Nanobody design against a Murinocardiopsis flavida regulatory protein

The site on this Murinocardiopsis flavida regulatory protein poses a problem of mixed chemistry. Its strands carry methionine, alanine and leucine side chains alongside an arginine and glutamates, and a nearby loop adds an aspartate. A binder has to cover the nonpolar surface while leaving the charged groups either paired or in contact with water.

Target sequence, possibly a single domain of the protein: MRFPVDVSALTFRVAVPPREVLDFESGKPKTRADGTAQWRVGLMAMDGSEAELIRVNVPGPVTLAADESVSVVGMSCLHWSMGDRSGMSFSADRIAAAKPAASSGSASGGAK

Starting nanobody: QVQLVESGGGLVQAGGSLRLSCAASGFTLSDSFMYWYRQAPGKEREWVAAIYSEEYEERYADSVKGRFTISRDNAKNTVYLQMNSLKPEDTAVYYCNVFERIAENRFREYWGQGTQVTVSA

Folding the sequences together gives this model.
């Protein structure tokens, strides 16, 4: 089942640049169910000084600068299961560059 | 305690070179994401360069590609920014930013206090 994810309390920075996902069997670009190219970006999902690296599937191509602040639209999480195995897969409808540095301010995170 | 200390800034003529250092204490840089940012007076902070521990890949802002090189020395627990062919528009306070890995996908962000670079015409 796919769940919408509320990201309003989080900020995001690119940790792993966008890359096209390749089909394992053919080695060719993987397409989404609607025929668009699947791309993946690694984001630091940030809450204050703590962060979690998440990998997010998104329709591509996507051009994002390394370590740029980004906005994420339509984030969802798919909880999948296969036999006794299960996991989480993140997706977004769109990831785009946000205004750099304004939301993070100056070097305030180095204390403590 | 984790600390990041930048050094190596100063005044240099256009076309010159500087090497910035960011020495880390309290953790090992080899398992971190490491970045340089800069901020000119009255401007927003901007990303300059990154070195990704997972991908072992270096990335640069378009404005500094071919002139700046990010590197690390694990024995000294230090990340560097070699800045060549400096221009007046490179004048800024340069900040070291690190995400320390605290678990497989969990990180803690640190910033240094900054070092001033001034490039005269």
């Amino acid at each position: 089942m796919r769940f919408p994810v509320d990201v309003s309390a989080l900020t995001f920075r690119v940790a792993v640049p966008p890359r096209e996902v390749l089909d394992f069997e053919s080695g060719k670009p993987k397409t989404r169910a609607d025929g668009t190219a699947q791309w993946r970006v690694g984001l630091m999902a940030m809450d204050g000084s703590e962060a979690e690296l998440i990998r997010v599937n998104v329709p591509g191509p996507v051009t994002l600068a390394a370590d740029e602040s980004v906005s994420v639209v339509g984030m969802s999480c798919l909880h999948w299961s296969m036999g006794d195995r299960s996991g989480m897969s993140f997706s977004a409808d769109r990831i785009a560059a946000a205004k750099p540095a304004a939301s993070s301010g100056s070097a305030s995170g180095g204390a403590k | 305690q984790v600390q990041l200390v930048e050094s190596g800034g100063g005044l240099v003529q256009a076309g010159g070179s500087l090497r910035l250092s960011c020495a880390a204490s309290g953790f090992t840089l080899s398992d971190s994401f490491m970045y340089w940012y800069r901020q000119a007076p009255g401007k927003e902070r901007e990303w300059v360069a990154a070195i990704y521990s997972e991908e072992y890949e270096e990335r640069y802002a378009d404005s500094v590609k071919g002139r700046f090189t990010i590197s690390r020395d694990n024995a000294k627990n230090t990340v560097y920014l070699q800045m060549n062919s400096l221009k007046p528009e490179d004048t800024a306070v340069y900040y070291c930013n690190v995400f320390e890995r605290i678990a497989e996908n969990r990180f803690r962000e640190y910033w240094g206090q900054g070092t001033q670079v001034t490039v005269s015409a």

All structures and outcomes here come from computation, with no experimental measurement. Residues are numbered sequentially along each chain, not by an antibody scheme. Each candidate is made from the baseline, meaning the best design so far, and is compared with it.

In the starting model, the binder's CDR3 forms backbone hydrogen bonds with target S49, A51 and L53. CDR1, CDR2 and part of the framework meet other target residues, including R13, A15, M44 and D67.

1. The substitution E109→Q alters a CDR3 glutamate that forms a salt bridge with target R13 and a backbone hydrogen bond with target S49. Predicted affinity rises, and the candidate becomes the baseline. Q109 keeps the backbone bond, rests against S49 and adds a hydrogen bond to the backbone of target G48, while binder Y37, W47 and Y52 lose some packing. An amide can donate a hydrogen bond where a carboxylate cannot, which may suit this target loop well enough to outweigh the lost salt bridge.

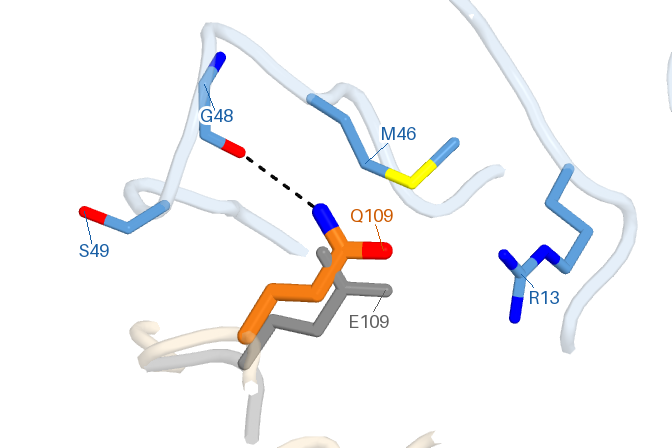
E109→Q, with the old side chain in gray, the new one in orange, and target R13, M46, G48 and S49 in blue. In every panel, a dashed line is a polar contact in that particular model; a bond that most other predictions lack is treated as absent in the text.

2. Y35→F + R59→V + F99→S changes a residue in each CDR. Y35 lies against target R13 and D67, R59 against target A66, and F99 against target R13, M44, M46 and A51. The candidate is predicted to bind far worse and is dropped. No reliable binding pose emerges. Removing the F99 ring from the methionines is a plausible cause, but its effect cannot be separated from those of the other substitutions.

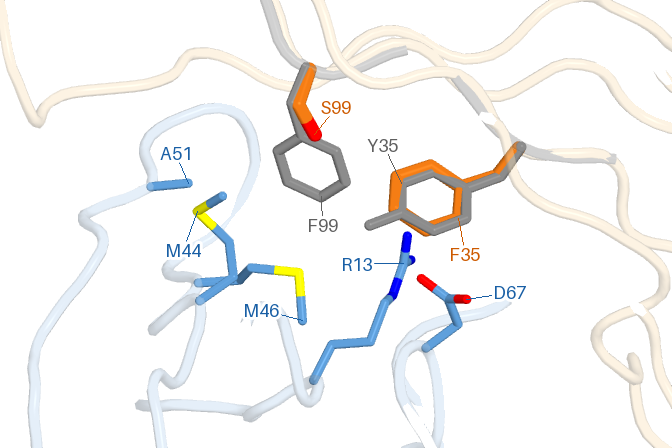
F99→S and Y35→F, laid onto the baseline's pose, with target R13, M44, M46, A51 and D67.

3. In A50→T + R108→K + Y110→F, the original residues are at most lightly engaged: A50 grazes target D67, R108 grazes target S49, and Y110 has no lasting contact. Predicted affinity is about the same, so the baseline stays. T50 packs against D67 and hydrogen-bonds to it, while K108 and F110 behave like their predecessors. The added hydrogen bond brings no evident net gain, perhaps because both partners must shed water to form it.

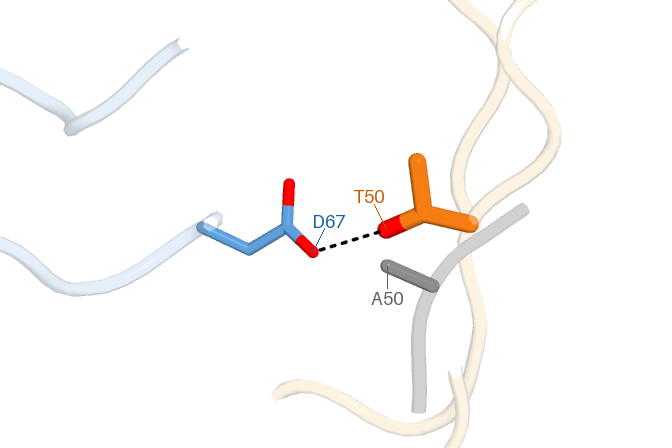
A50→T beside target D67.

4. N105→R replaces a CDR3 residue whose backbone hydrogen-bonds to that of target L53. The substitution is expected to reduce affinity and is not kept. The backbone bond survives, but the arginine sits near target R55 and the binder shifts position. Repulsion between the positive charges may contribute in this particular setting, though the contacts do not establish it as the cause.

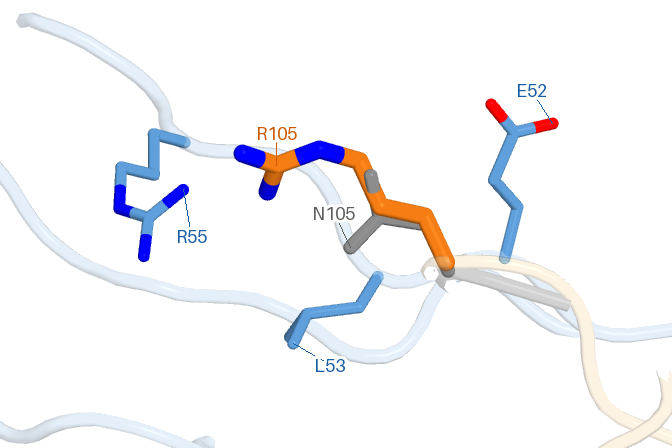
N105→R with target E52, L53 and R55.

5. Y110→P changes a CDR3 residue that makes no persistent contact with the target. Predicted affinity falls sharply, and Y110 stays. The modelled binder no longer settles into a dependable pose. Proline restricts the backbone and lacks an amide hydrogen, so it probably distorts the stretch that presents binder Q109 to the target.

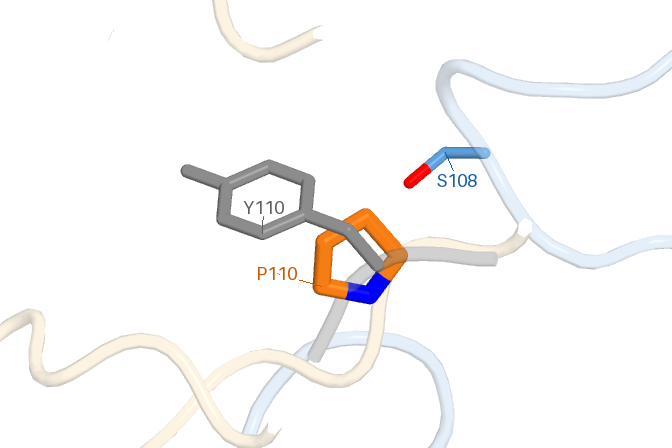
Y110→P, laid onto the baseline's pose, with target S108.

6. F107→M replaces a CDR3 phenylalanine that rests on target M44 and A51 and shares a backbone hydrogen bond with A51. This candidate is predicted to bind much worse and is set aside. Its placement on the target is too uncertain for new contacts to be read. Methionine is also hydrophobic, which suggests that the position needs the ring's flat, rigid surface as well as its nonpolar character.

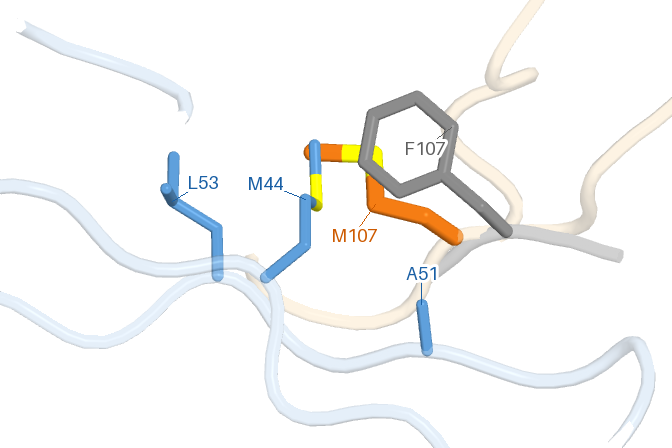
F107→M with target M44, A51 and L53.

7. F107→I puts a branched aliphatic side chain in place of the same ring over target M44 and A51. A large fall in predicted affinity follows, and F107 is retained. Again no convincing pose appears. Isoleucine generally suits extended backbones, so the loss with both replacements points toward the size and shape of phenylalanine.

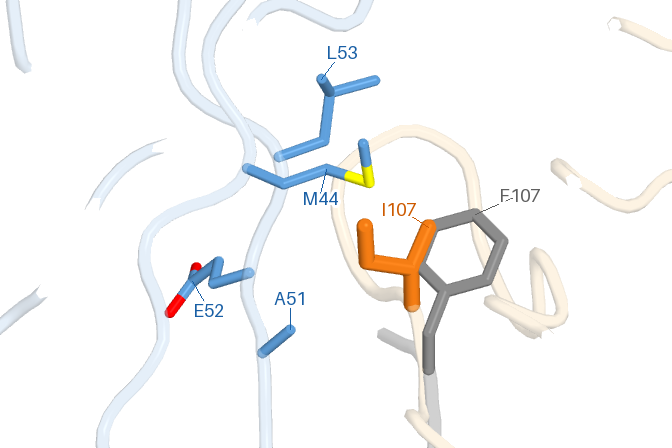
F107→I with target M44, A51, E52 and L53.

8. R59→F + Q109→L + Y110→D alters R59, which touches target A66, Q109, which hydrogen-bonds to target G48 and S49, and the unengaged Y110. The combination is expected to reduce affinity, leaving the baseline in place. In a shifted pose, F59 meets target P17 and D110 finds no steady partner. L109 lies against target R13 and M46 and keeps the S49 backbone bond, but loses the bond to G48. Binder N105 gains a hydrogen bond, while Y37, W47 and R106 lose packing. The new contacts apparently fail to repay the losses, though no single substitution can be blamed.

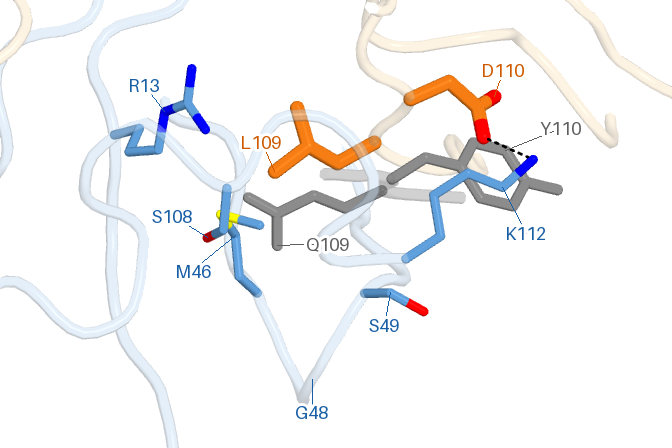
Q109→L and Y110→D with target residues including R13, M46, G48 and S49.

9. Y52→T shortens a CDR2 side chain that has no steady hold on the target in the baseline. The candidate is predicted to bind better, and T52 is carried forward with Q109. The threonine also lacks a lasting contact, but nearby binder E54 gains a salt bridge with target R55. The benefit is probably indirect, with the smaller side chain letting CDR2 settle differently.

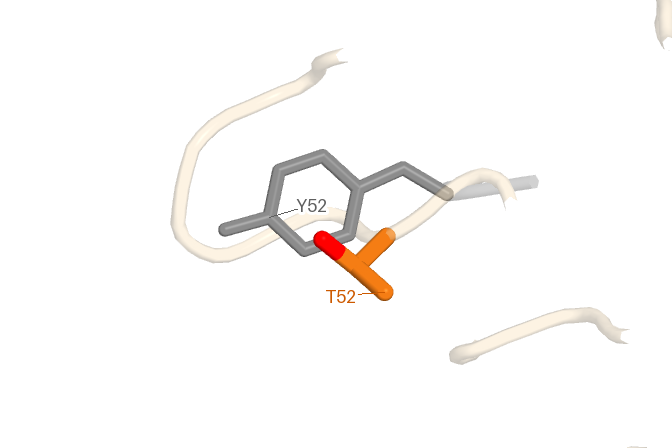
Y52→T, with no target residue close enough to be drawn.

10. E55→D + N105→R + Q109→E spans CDR2 and CDR3. E55 brushes target V16 and P17, N105 pairs with and leans on target L53, and Q109 hydrogen-bonds to target R13, G48 and S49. Predicted affinity drops steeply, and none of the substitutions is kept. D55 only grazes target R19, while R105 and E109 form salt bridges with target E52 and R13, respectively, and binder E57 gains one with R19. However, the G48 bond disappears, binder F107 loses its packing against target A51, and binder R59 leaves target A66 and sits near the like charge of R19. The result fits the earlier preference for Q109 without isolating it, and shows that added salt bridges need not improve a design.

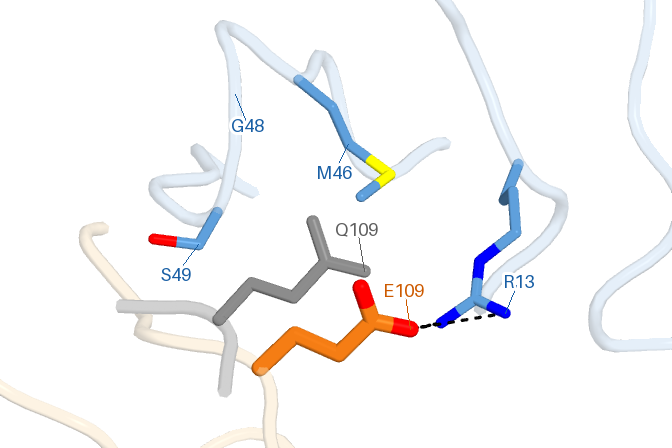
Q109→E with target R13, M46, G48 and S49.

11. F99→P replaces the CDR3 ring that lies among target R13, M44, M46 and A51. The substitution is expected to reduce affinity greatly and is discarded. The model gives no trustworthy arrangement of the complex. Proline removes most of the packing surface and also constrains the base of CDR3, and either effect could account for the loss.

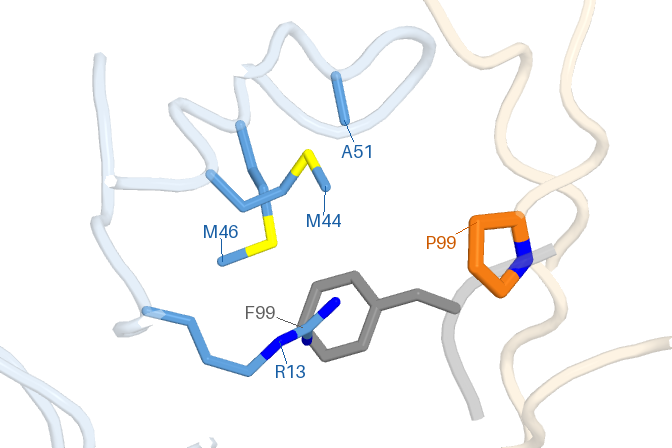
F99→P with target R13, M44, M46 and A51.

12. R106→G removes a CDR3 side chain that lies against target E52. Predicted affinity hardly moves, and the baseline keeps R106. G106 makes only glancing contact with target A51, and binder Q109 loses its hydrogen bond to target R13. Neither that bond nor the arginine side chain appears to contribute much.

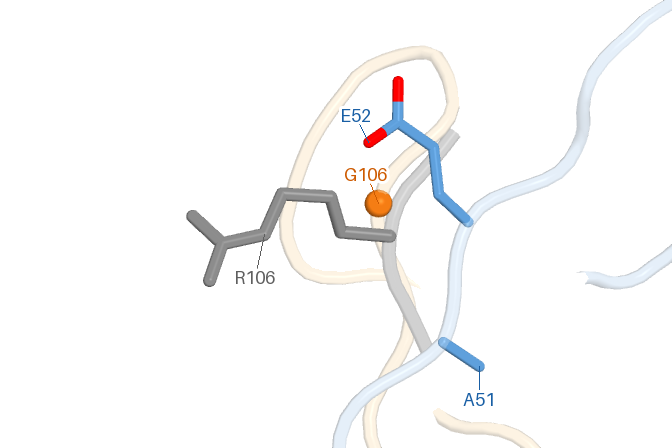
R106→G with target A51 and E52.

13. In F33→W + M34→L + Y56→G, the CDR1 residue F33 touches target M44, while M34 and Y56 have no regular partner on the target. The combination is expected to enhance affinity, and all three substitutions enter the baseline. W33 reaches across target A15, M44 and L53. L34 and G56 remain unengaged, and binder Q109 loses its hydrogen bond to target R13. Wider coverage of the nonpolar patch by the indole is a reasonable explanation, but the other substitutions may help by changing loop shape.

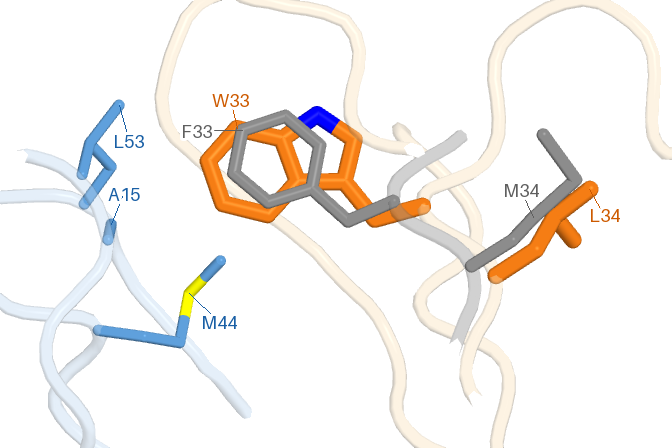
F33→W and M34→L with target A15, M44 and L53.

14. N105→R is applied to the updated baseline, where N105 both packs against target L53 and pairs with its backbone. Predicted affinity is essentially unchanged, and N105 stays. R105 preserves both interactions and again lies near target R55. Since the same substitution is unfavorable in candidate 4, its cost seems to depend on the surrounding design and not simply on the neighboring charge.

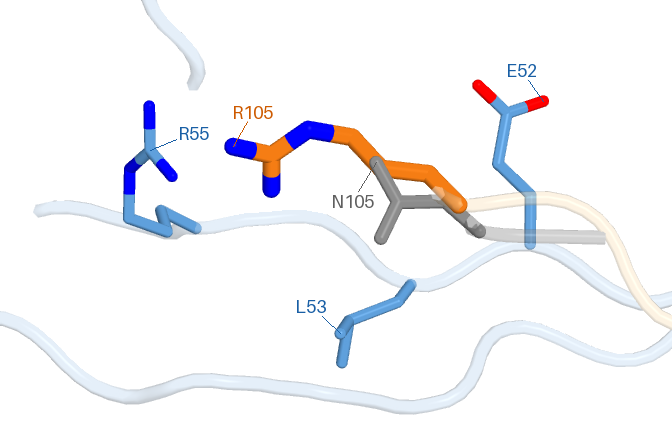
N105→R with target E52, L53 and R55.

15. F99→R introduces a positive charge where the phenyl ring contacts target R13, M44, M46 and A51. The candidate is predicted to bind far worse and is not adopted. No well-defined pose results. Arginine would face nonpolar side chains and the like charge of R13, which probably compounds the loss of the ring.

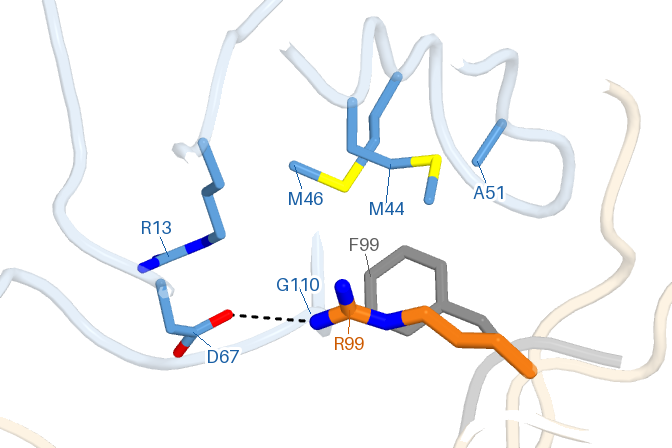
F99→R with target residues including R13, M44, M46 and A51.

16. F99→Y adds a hydroxyl to that same ring among target R13, M44, M46 and A51. Predicted affinity falls by a wide margin, so F99 remains. Y99 still contacts M46 and A51 but loses R13 and M44 as the binder moves, and binder Q109 no longer packs against target S49. A new hydrogen bond from binder Y35 to target D67 and a salt bridge from binder R108 to target E50 do not compensate. The spot seems to fit phenylalanine closely, with little room for extra length or polarity.

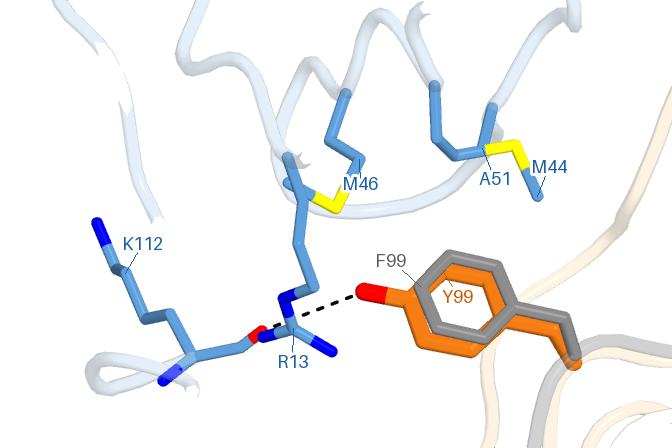
F99→Y with target residues including R13, M44, M46 and A51.

17. Y35→L exchanges a CDR1 tyrosine that rests against target D67 for a shorter aliphatic residue. This is expected to reduce affinity severely, and the baseline stands. L35 only skims target R13 and D67, and the pose changes. Leucine likely lacks the reach and the polar tip that let tyrosine sit beside these charged residues.

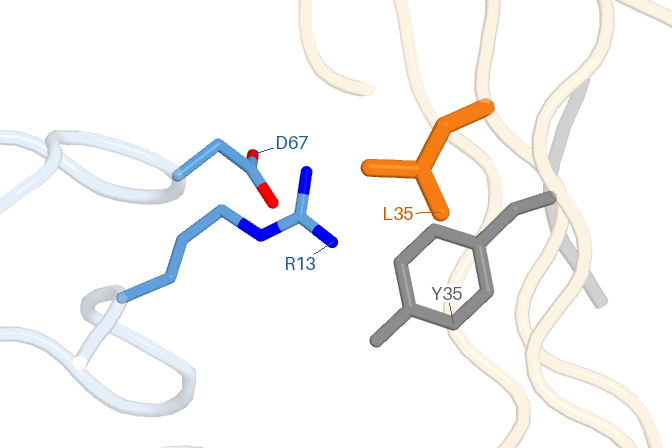
Y35→L with target R13 and D67.

18. N105→S shortens the residue that leans on target L53 and hydrogen-bonds to its backbone. The candidate is predicted to bind about as well as the baseline and does not replace it. S105 keeps the backbone bond and trades the L53 packing for a hydrogen bond to target E52. The exchange appears even, consistent with a position that works mainly through its backbone.

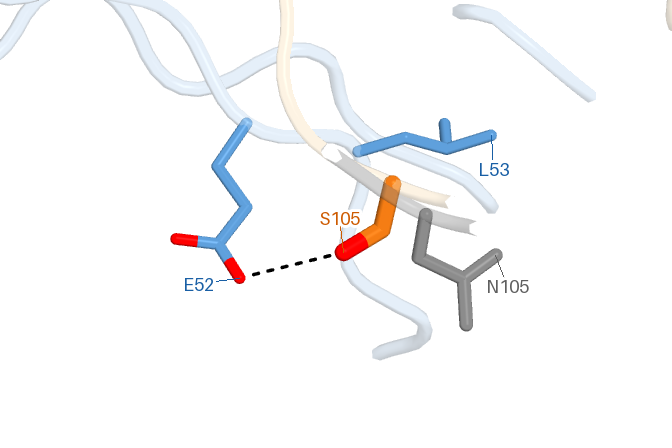
N105→S with target E52 and L53.

19. R106→Y places an aromatic ring where arginine contacts target E52. There is no appreciable change in predicted affinity, and R106 is kept. Y106 lies against target E50 and hydrogen-bonds to it, while binder Q109 loses its bond to target G48 and its packing against target S49. The gains and losses may simply cancel.

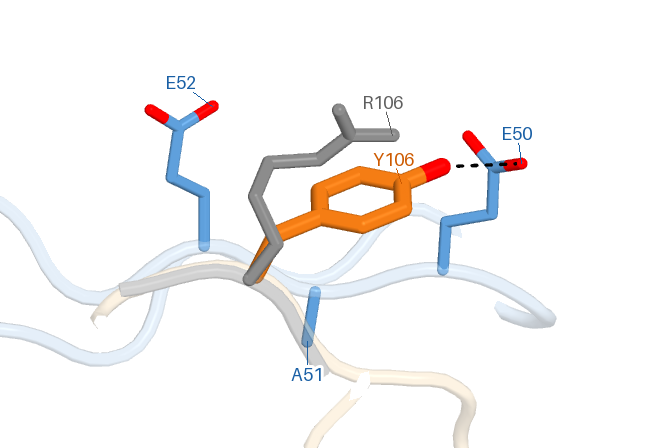
R106→Y with target E50, A51 and E52.

The best design overall is candidate 13, which carries F33→W + M34→L + Y52→T + Y56→G + E109→Q relative to the start. It is predicted to bind far better than the starting nanobody, although confidence in its modelled interface is only moderate.

Final nanobody: QVQLVESGGGLVQAGGSLRLSCAASGFTLSDSWLYWYRQAPGKEREWVAAITSEEGEERYADSVKGRFTISRDNAKNTVYLQMNSLKPEDTAVYYCNVFERIAENRFRQYWGQGTQVTVSA

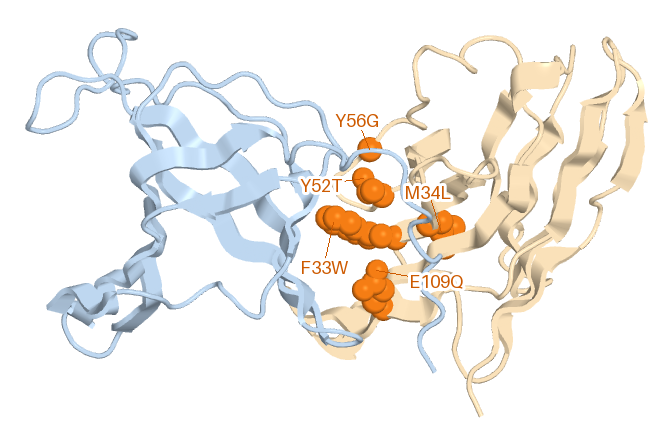
The final complex, with the target in pale blue, the binder in pale orange and the side chains that differ from the start as orange spheres.

For this target, the predictions favor aromatic cover over the nonpolar patch formed by target A15, M44, M46, A51 and L53. Binder positions 99 and 107 both call for phenylalanine, and every replacement tried brings a large predicted loss, even tyrosine at 99. Tryptophan at 33 covers more of the patch, though its benefit is seen only together with L34 and G56. Beside target D67, tyrosine at binder position 35 is strongly preferred to leucine. Binder Y37 and N97 hydrogen-bond to target R13 in the final model, but their importance is untested.

The favored designs also keep the backbone of binder residues 105, 107 and 109 paired with target L53, A51 and S49. Neutral glutamine does better than glutamate at 109, despite giving up a salt bridge. Position 105 accepts a small polar side chain, asparagine or serine, while arginine there is neutral at best. Position 106 tolerates residues as different as glycine and tyrosine, and threonine is favored over tyrosine at 52, apparently through an indirect effect. The predictions argue against proline at 99 or 110, against polar or charged groups at 99, and against counting on extra salt bridges or hydrogen bonds to make up for lost aromatic packing.